The surface that this nanobody covered on a nucleotide kinase from Methanospirillum was made of one face of a helix, the strands beside it and their connecting loops. It offered a mixture of hydrophobic side chains, charged groups and exposed backbone. All structures and outcomes described here were computed, and none rests on a binding measurement.

Target sequence: MVNSMSNWKPPRFIITGEQGEGKTTLLLKILAELTNQGIRMQGIAAPGYFSDGIRSGFDILNVHSGRTVELCSAIPTANSTQYGRYYFRSEGLTFGKEILSQVPLPGQVDLLVIDEVGRFEIAGKVWGESIDHIMQTPRPPMIWTVRRSFVDAVTKRWPVQRQRIIDVGSENYDDFIDDMMNEIRLYRSETFHR

Starting nanobody sequence: QVQLQESGGGLVQAGGSLRLSCAASGSLSSYNVMGWYRQAPGKQRELLASITGGGYTDYADSVKDRFTISRDNAKNTVYLQINSLKPEDTAVYYCNSRDLFSADPRQSYWGQGTQVTVSS

Computed backbone of the complex, before any changes:
């Protein structure tokens, strides 16, 4: 007999805002607080780096191990492809895809992190195929960053039953973190008791 | 500001062992990542092992059966036990520290290094 918790599905949390409004900064702040609370996470973040006070590129951070590889640079680099003003490194793209390909084992991973999901992923590029696979397999709660203009398209491309969105401009994200903690507790209860 | 001091290097015969220590001065967050690297003459610096504040460890394939990283948060100290040493392990060994979720991903701190020399 299927019990009442068999219908629970992991939610998706979204931090939204425009480029340069601090989505990744808020994400990292939330991840730091969750880490202080013993939450185990897997996935990628793309923090920007600066030279002479100007954003000069982005890195890819493995949020579990802390390893970092350059994703893109404003300066031409070997083995890269230009998109807009940035040169994307093949090594950085491979690094991110390998992280996203890892199965988030129950009892070892409480949260999946994907920074950022946008128009390239919607079109099946960059992280798009990795996300397709993640959405088709069992997984924990997730947190994504998504540019404000793409939230509707992302939601249609990868639908979930339960989702909560916070804008990076919000003055109070404590309730957002509390919701994440509650969903993670439910996830832990479901995976360990089943 | 974090300062790192390595110790425990030296001369050892092949097959021997050393324990390297890295003492950190200053406050380390729970999401701090400590790592051990090495650099042999004429080669690039390579990551050997890392450990998060929560105790997650990661190892390079070349050393994962012989090296063990650990940390003592009460002493702000990270250790690298290096066993079954080979002449190829001869290098300067460096400690590194950074915050996992720093706003600047390139900000990190390095120690001055400790020499490990393995004789045949």
């Amino acid at each position: 007999m299927v019990n009442s918790m068999s219908n629970w599905k992991p939610p998706r949390f979204i931090i939204t805002g425009e480029q340069g409004e601090g989505k990744t900064t808020l994400l990292l702040k939330i991840l730091a607080e969750l880490t202080n609370q013993g939450i185990r996470m897997q996935g990628i973040a793309a923090p920007g780096y600066f030279s002479d006070g100007i954003r000069s590129g982005f890195d890819i951070l493995n949020v579990h191990s802390g390893r970092t590889v350059e994703l893109c640079s404003a300066i031409p680099t070997a083995n890269s492809t230009q998109y807009g003003r940035y040169y994307f490194r093949s090594e950085g793209l491979t690094f991110g895809k390998e992280i996203l390909s890892q199965v988030p084992l129950p009892g070892q991973v409480d949260l999946l992190v994907i920074d950022e999901v946008g128009r390239f992923e919607i079109a099946g590029k960059v992280w798009g195929e990795s996300i397709d696979h993640i959405m088709q397999t069992p997984r924990p709660p997730m947190i994504w960053t998504v540019r404000r203009s793409f939230v509707d398209a992302v939601t249609k491309r990868w639908p979930v039953q339960r989702q909560r969105i916070i804008d990076v401009g919000s003055e109070n994200y404590d309730d957002f973190i509390d919701d994440m903690m509650n969903e993670i507790r439910l996830y832990r209860s479901e995976t360990f008791h089943r | 500001q974090v300062q790192l001091q390595e110790s425990g290097g030296g001369l050892v015969q092949a097959g021997g062992s050393l324990r390297l220590s890295c003492a950190a001065s200053g406050s380390l967050s729970s999401y701090n990542v400590m790592g051990w690297y090495r650099q042999a003459p004429g080669k690039q610096r390579e990551l050997l092992a890392s450990i998060t504040g929560g105790g997650y460890t990661d190892y390079a394939d070349s050393v994962k059966d012989r090296f063990t990283i650990s940390r003592d948060n009460a002493k702000n100290t990270v250790y690298l036990q290096i066993n079954s040493l080979k002449p190829e392990d001869t290098a300067v060994y460096y400690c590194n520290s950074r915050d996992l979720f720093s706003a600047d991903p390139r900000q990190s701190y390095w120690g001055q290094g400790t020499q490990v020399t393995v004789s045949s």

Numbering runs sequentially along each chain and follows no antibody scheme. In the starting model, the binder's CDR1 met the target helix at Ala32 and Asn36, and CDR2 lay against the target loop at His64 and Ser65. From CDR3, Phe101 rested among the target's Leu28, Leu31, Ala32 and Met41, while the residues around it reached the strands. Every mutation was made in the binder, and each variant was built on and compared with the best design so far, the incumbent.

The first variant changed tyrosine 31 to threonine and arginine 106 to tyrosine. The tyrosine had lain against the target's Ala32, and the arginine had packed on its Tyr49 and formed a salt bridge with its Asp59. Predicted affinity fell steeply. No reliable pose emerged, so the new contacts were unknown. Tyrosine could not supply the arginine's positive charge, but either mutation might have been responsible.

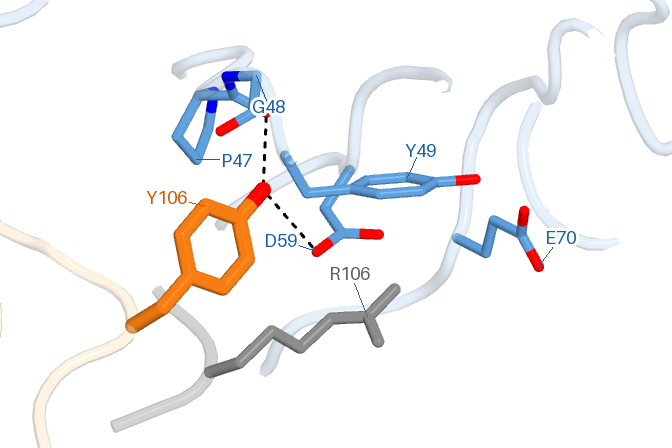
Arginine 106 to tyrosine near the target's Tyr49, Asp59 and Glu70, with the old side chain gray, the new one orange and target residues blue. Throughout, dashed lines are the polar contacts of just the one model drawn; the text follows the consensus of the predictions, so the two can differ.

Serine 30 to aspartate was paired with proline 105 to alanine. The serine had made a hydrogen bond to the target's Asn36, and the proline had rested on its Pro47 and Asp59. The result was a large predicted loss, with no dependable model of the complex. Aspartate may have been a poor partner for the amide, or alanine may have offered too little packing surface.

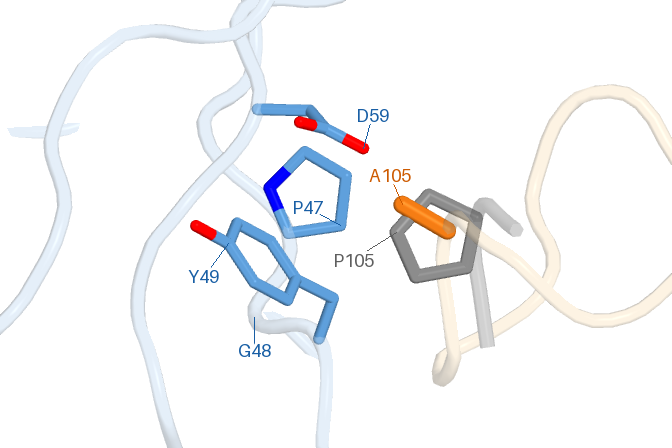
Proline 105 to alanine beside the target's Pro47, Gly48, Tyr49 and Asp59.

Next came tyrosine 31 to phenylalanine with arginine 106 to aspartate, at the contact with the target's Ala32 and the salt bridge to its Asp59. This variant underperformed badly in silico and could not be placed with confidence. Phenylalanine removed only a hydroxyl, whereas aspartate turned an attractive charge into a repulsive one, making it the likelier cause.

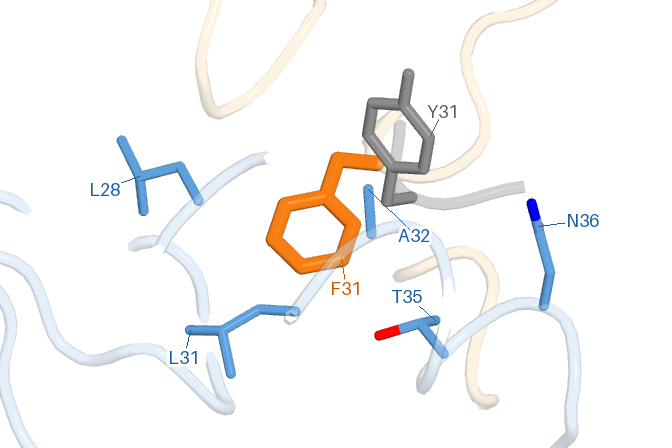
Tyrosine 31 to phenylalanine by the target's Ala32, Thr35 and Asn36.

Another variant combined serine 30 to threonine with threonine 52 to aspartate. The serine had bonded to the target's Asn36, while the threonine had only grazed its His64 and Ser65. A large predicted loss followed, and the pose was uncertain. Branching beside the hydroxyl at 30, or a charge partly shielded from water at 52, could have accounted for it.

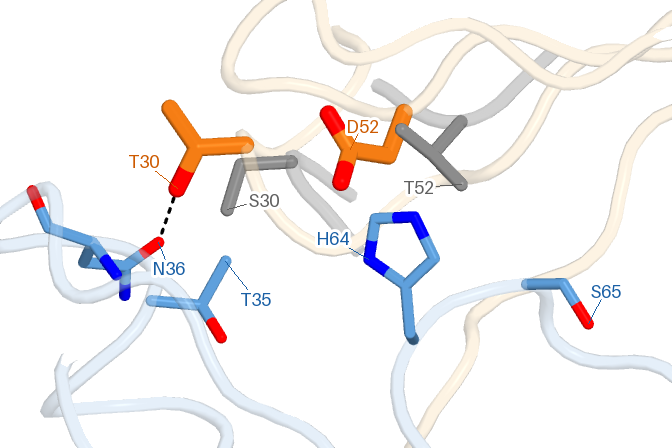
Serine 30 to threonine and threonine 52 to aspartate, with the target's Thr35, Asn36, His64 and Ser65.

Tyrosine 31 to leucine was tried with aspartate 58 to asparagine. The tyrosine had touched the target's Ala32, and the aspartate had brushed its Ser65 and Arg67. Predicted affinity dropped sharply. Without a trustworthy pose, the contacts offered no explanation, although the asparagine may have given up a weak attraction to the target arginine.

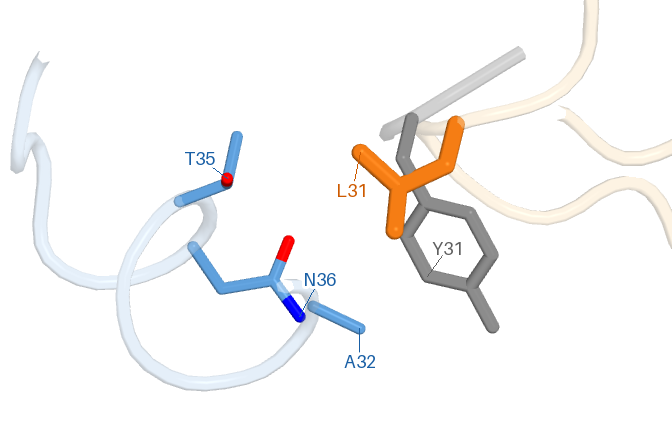
Tyrosine 31 to leucine next to the target's Ala32, Thr35 and Asn36.

Tyrosine 56 to aspartate and proline 105 to glutamate replaced residues that had packed, respectively, on the target's His64 and Ser65 and on its Pro47 and Asp59. The pair fell far short of the incumbent in silico and yielded no convincing complex. Both mutations exchanged a ring for an acid, and the glutamate may also have been repelled by the target's Asp59.

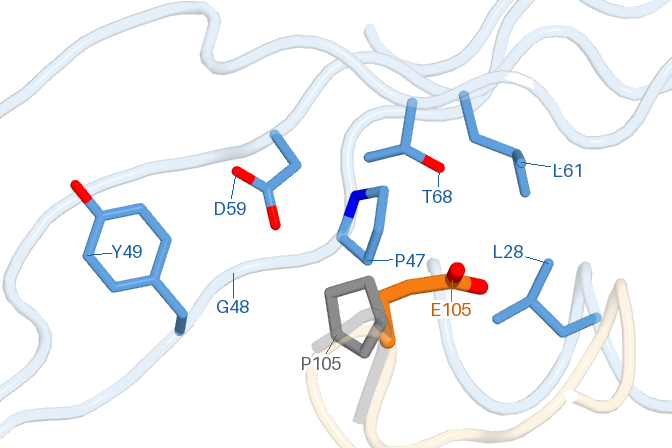
Proline 105 to glutamate among the target's Pro47, Tyr49, Asp59 and Leu61.

Tyrosine 31 to proline was made alone, at the residue lying on the target's Ala32. It brought a large predicted gain and became the incumbent. The proline packed on both Ala32 and Thr35 of the target helix. The binder's Ser30 added a backbone hydrogen bond to the target's Asn36, and its Thr52 settled against the target's Ser65, while binder Leu47 and Leu100 lost their packing on target Arg67 and Gly66. Proline restricts the backbone, and it probably held CDR1 in a shape that suited the helix.

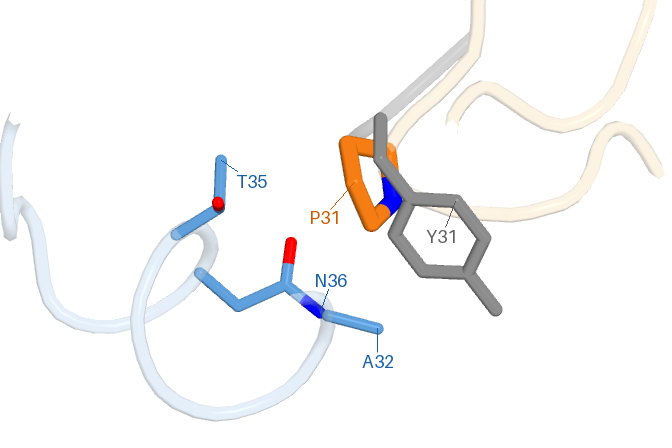
Tyrosine 31 to proline against the target's Ala32, Thr35 and Asn36.

On this new background, serine 30 to arginine was combined with arginine 106 to glycine. The serine had held the target's Asn36 through side chain and backbone, and the arginine had engaged its Tyr49 and Asp59. Predicted affinity fell a long way, and no pose could be trusted. Glycine necessarily forfeited the salt bridge, and arginine may have been too bulky at 30.

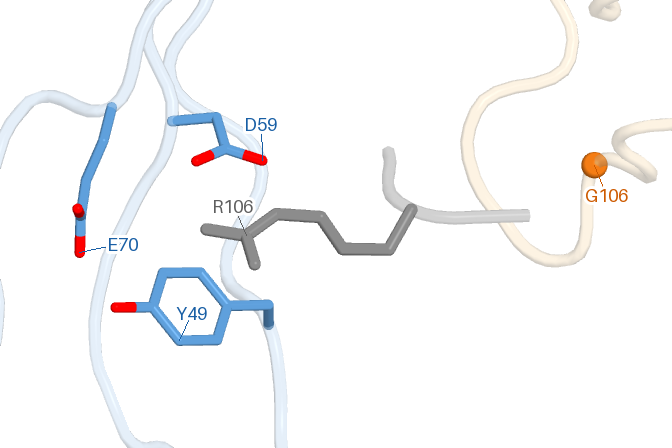
Arginine 106 to glycine, overlaid on the earlier design's pose, with the target's Tyr49, Asp59 and Glu70.

Proline 31 to leucine came with arginine 98 to isoleucine. The proline had covered the target's Ala32 and Thr35, and the arginine had donated a hydrogen bond to the backbone of its Gly66. The predicted loss was large and the binding mode unresolved. Leucine lacked proline's rigidity and isoleucine's side chain could donate no hydrogen bond, so both were plausible causes.

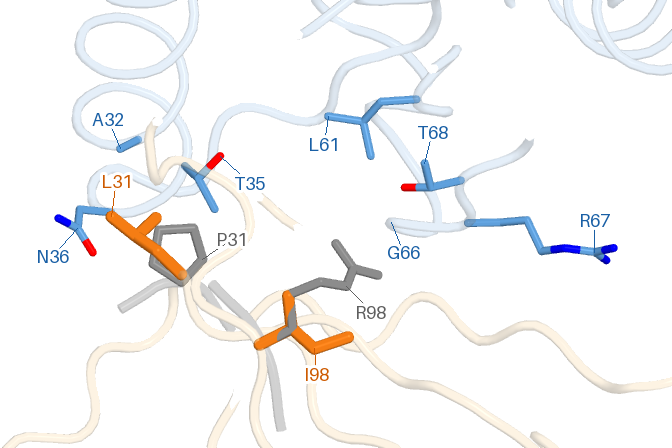
Proline 31 to leucine and arginine 98 to isoleucine, with the target's Ala32, Thr35 and Gly66.

Aspartate 58 to asparagine and proline 105 to glutamate were then tested together. The aspartate had been in slight contact with the target's Arg67, and the proline had sat on its Pro47 and Asp59. The variant underperformed by a wide margin in silico, without a settled pose. An acid near the target's Asp59 was again suspect, though both mutations had already appeared in losing pairs.

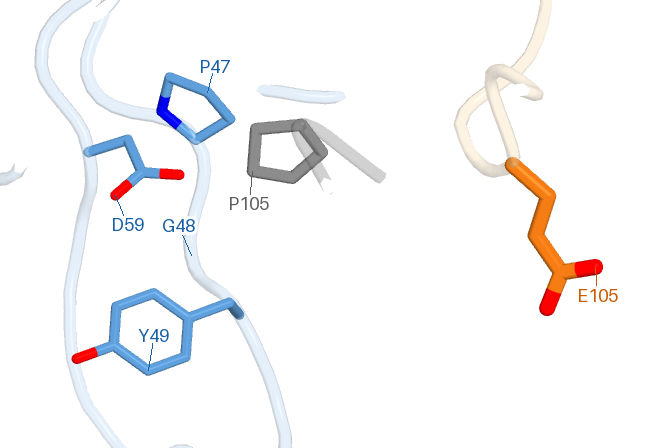
Proline 105 to glutamate, superimposed on the earlier design's pose, near the target's Pro47, Tyr49 and Asp59.

Tyrosine 56 to glutamine was joined by leucine 100 to alanine. The tyrosine had leaned on the target's His64 and Ser65, whereas the leucine only skimmed its Leu61, Val63, Ser65 and Gly66. Predicted affinity declined heavily, and the modelling found no secure placement. The aromatic ring had made the firmer contact and was perhaps missed more, but this pair could not establish that.

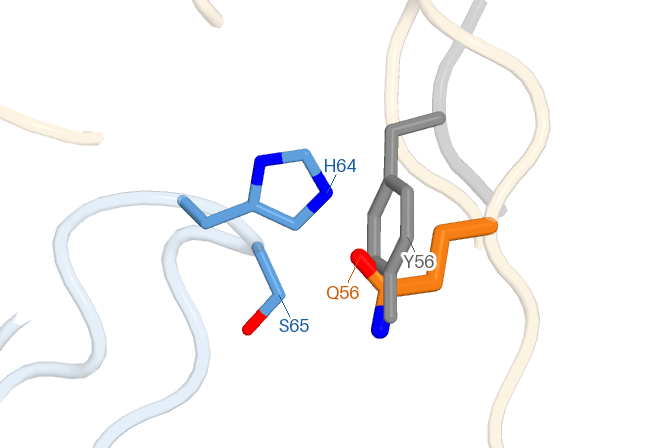
Tyrosine 56 to glutamine beside the target's His64 and Ser65.

Aspartate 58 to tryptophan and proline 105 to methionine altered the light contact with the target's Arg67 and the packing on its Pro47 and Asp59. The variant outperformed the incumbent in silico, and both mutations were carried forward. The tryptophan packed on the target's Arg67, as broad aromatic rings often do with arginine. The methionine kept the target's Pro47 and reached its Leu61 and Thr68 in place of Asp59. A flexible, nonpolar chain plausibly suited that patch, though the gain could not be divided between the two.

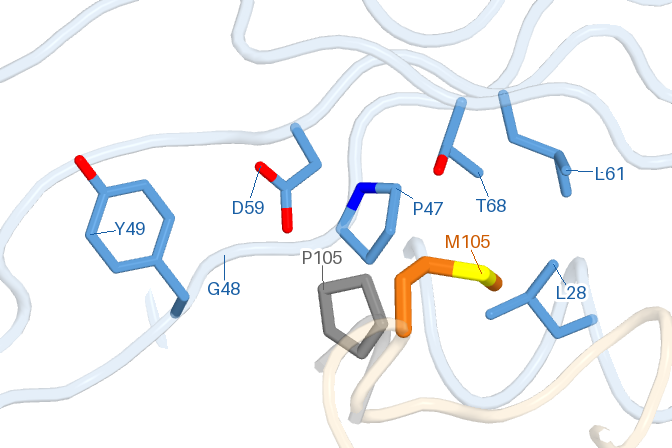
Proline 105 to methionine among the target's Pro47, Asp59, Leu61 and Thr68.

Valine 33 to tryptophan accompanied glycine 54 to glutamine. The valine had scarcely reached the target's Ser65, and the glycine had no consistent contact. Predicted affinity rose, and this variant took over as incumbent. The tryptophan made a hydrogen bond to the backbone of the target's Ser65 and packed on its Gly66, while the glutamine lay against its Thr35. Both longer side chains apparently bridged gaps, and either or both could have supplied the gain.

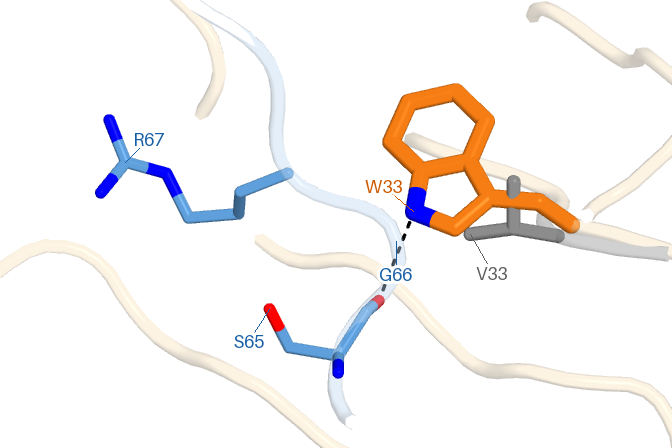
Valine 33 to tryptophan alongside the target's Ser65, Gly66 and Arg67.

Glutamine 54 to leucine and arginine 106 to valine affected the contact with the target's Thr35 and those with its Tyr49 and Asp59. A large predicted loss resulted, with no credible pose. Valine had neither the reach nor the charge of arginine, which probably mattered, although the leucine may have contributed.

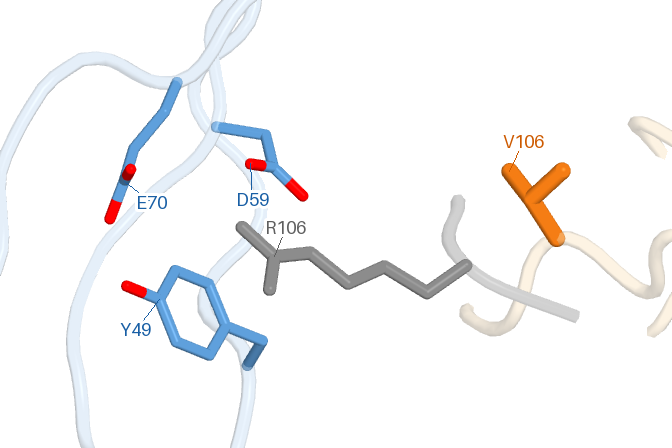
Arginine 106 to valine, placed on the earlier design's pose, with the target's Tyr49, Asp59 and Glu70.

Serine 30 to threonine was revisited with tyrosine 56 to arginine. The serine had been hydrogen-bonded to the target's Asn36, and the tyrosine had packed on its His64. In silico, the variant greatly underperformed. The arginine both packed on and hydrogen-bonded to the target's His64, but the threonine made only glancing contact with its Asn36. Losing that polar anchor may have outweighed the new bond, or arginine may have been a poor substitute for the ring.

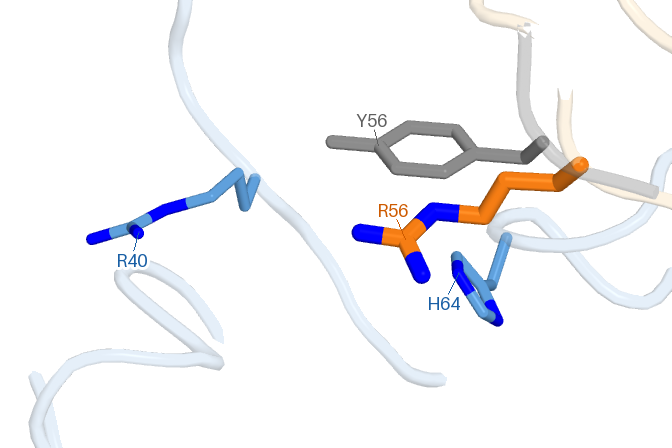
Tyrosine 56 to arginine near the target's Arg40 and His64.

Tyrosine 56 to glutamine was also examined alone, replacing the ring that lay on the target's His64. Predicted affinity fell markedly. The glutamine packed on the target's Arg40 instead, and the interface rearranged. The binder's Trp33 and Ser50 gained contacts with the target loop at His64 and Ser65. However, binder Ser30 lost its backbone bond to target Asn36, Trp58 left target Arg67, and Met105 left target Thr68. The tyrosine therefore seemed to help position the whole binder.

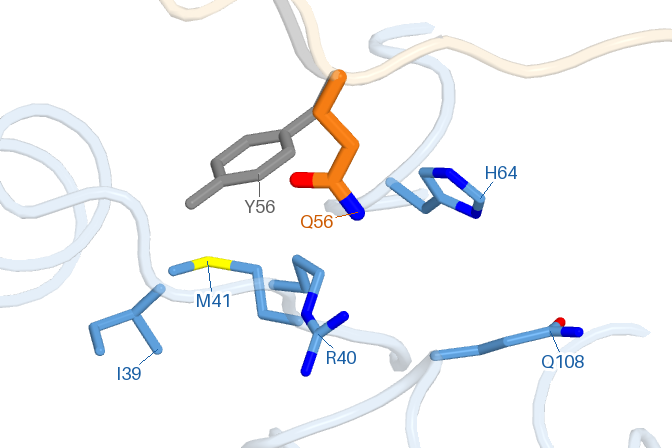
Tyrosine 56 to glutamine, with the old binder overlaid on the new pose, near the target's Arg40, Met41 and His64.

The best design overall carried tyrosine 31 to proline, valine 33 to tryptophan, glycine 54 to glutamine, aspartate 58 to tryptophan and proline 105 to methionine. It showed a large predicted gain over the starting nanobody, and its interface was modelled with confidence.

Final nanobody sequence: QVQLQESGGGLVQAGGSLRLSCAASGSLSSPNWMGWYRQAPGKQRELLASITGQGYTWYADSVKDRFTISRDNAKNTVYLQINSLKPEDTAVYYCNSRDLFSADMRQSYWGQGTQVTVSS

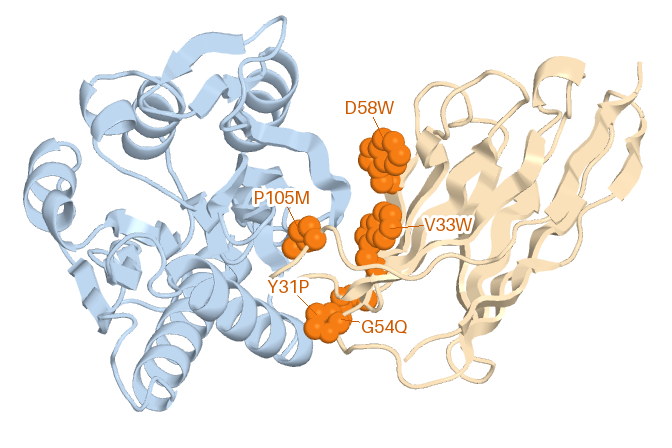
The whole final complex, with the target pale blue, the binder pale orange and side chains that differ from the start as orange spheres.

Against this target, the predictions favored a compact, rigid proline at binder position 31 on the helix and an aromatic tyrosine at 56 on the target's His64, the two preferences backed by single mutations. Evidence from pairs favored tryptophans at 33 and 58 along the target's Ser65 to Arg67, glutamine at 54 on its Thr35, and nonpolar methionine at 105 over its Pro47, Leu61 and Thr68. The binder's Phe101 was never varied, but it occupied the hydrophobic patch of target Leu28, Leu31, Ala32, Met41, Leu61 and Val63.

The predictions also favored keeping the binder's polar anchors: a small serine at 30 for the target's Asn36, arginine at 98 for the backbone of its Gly66, and arginine at 106 for its Tyr49 and Asp59. Every variant that replaced one of these lost heavily in silico, though always with a second mutation present. By the same computed evidence, the things to avoid were acids at 105 or 106 near the target's Asp59, added bulk or branching at 30, and removal of the ring at 56.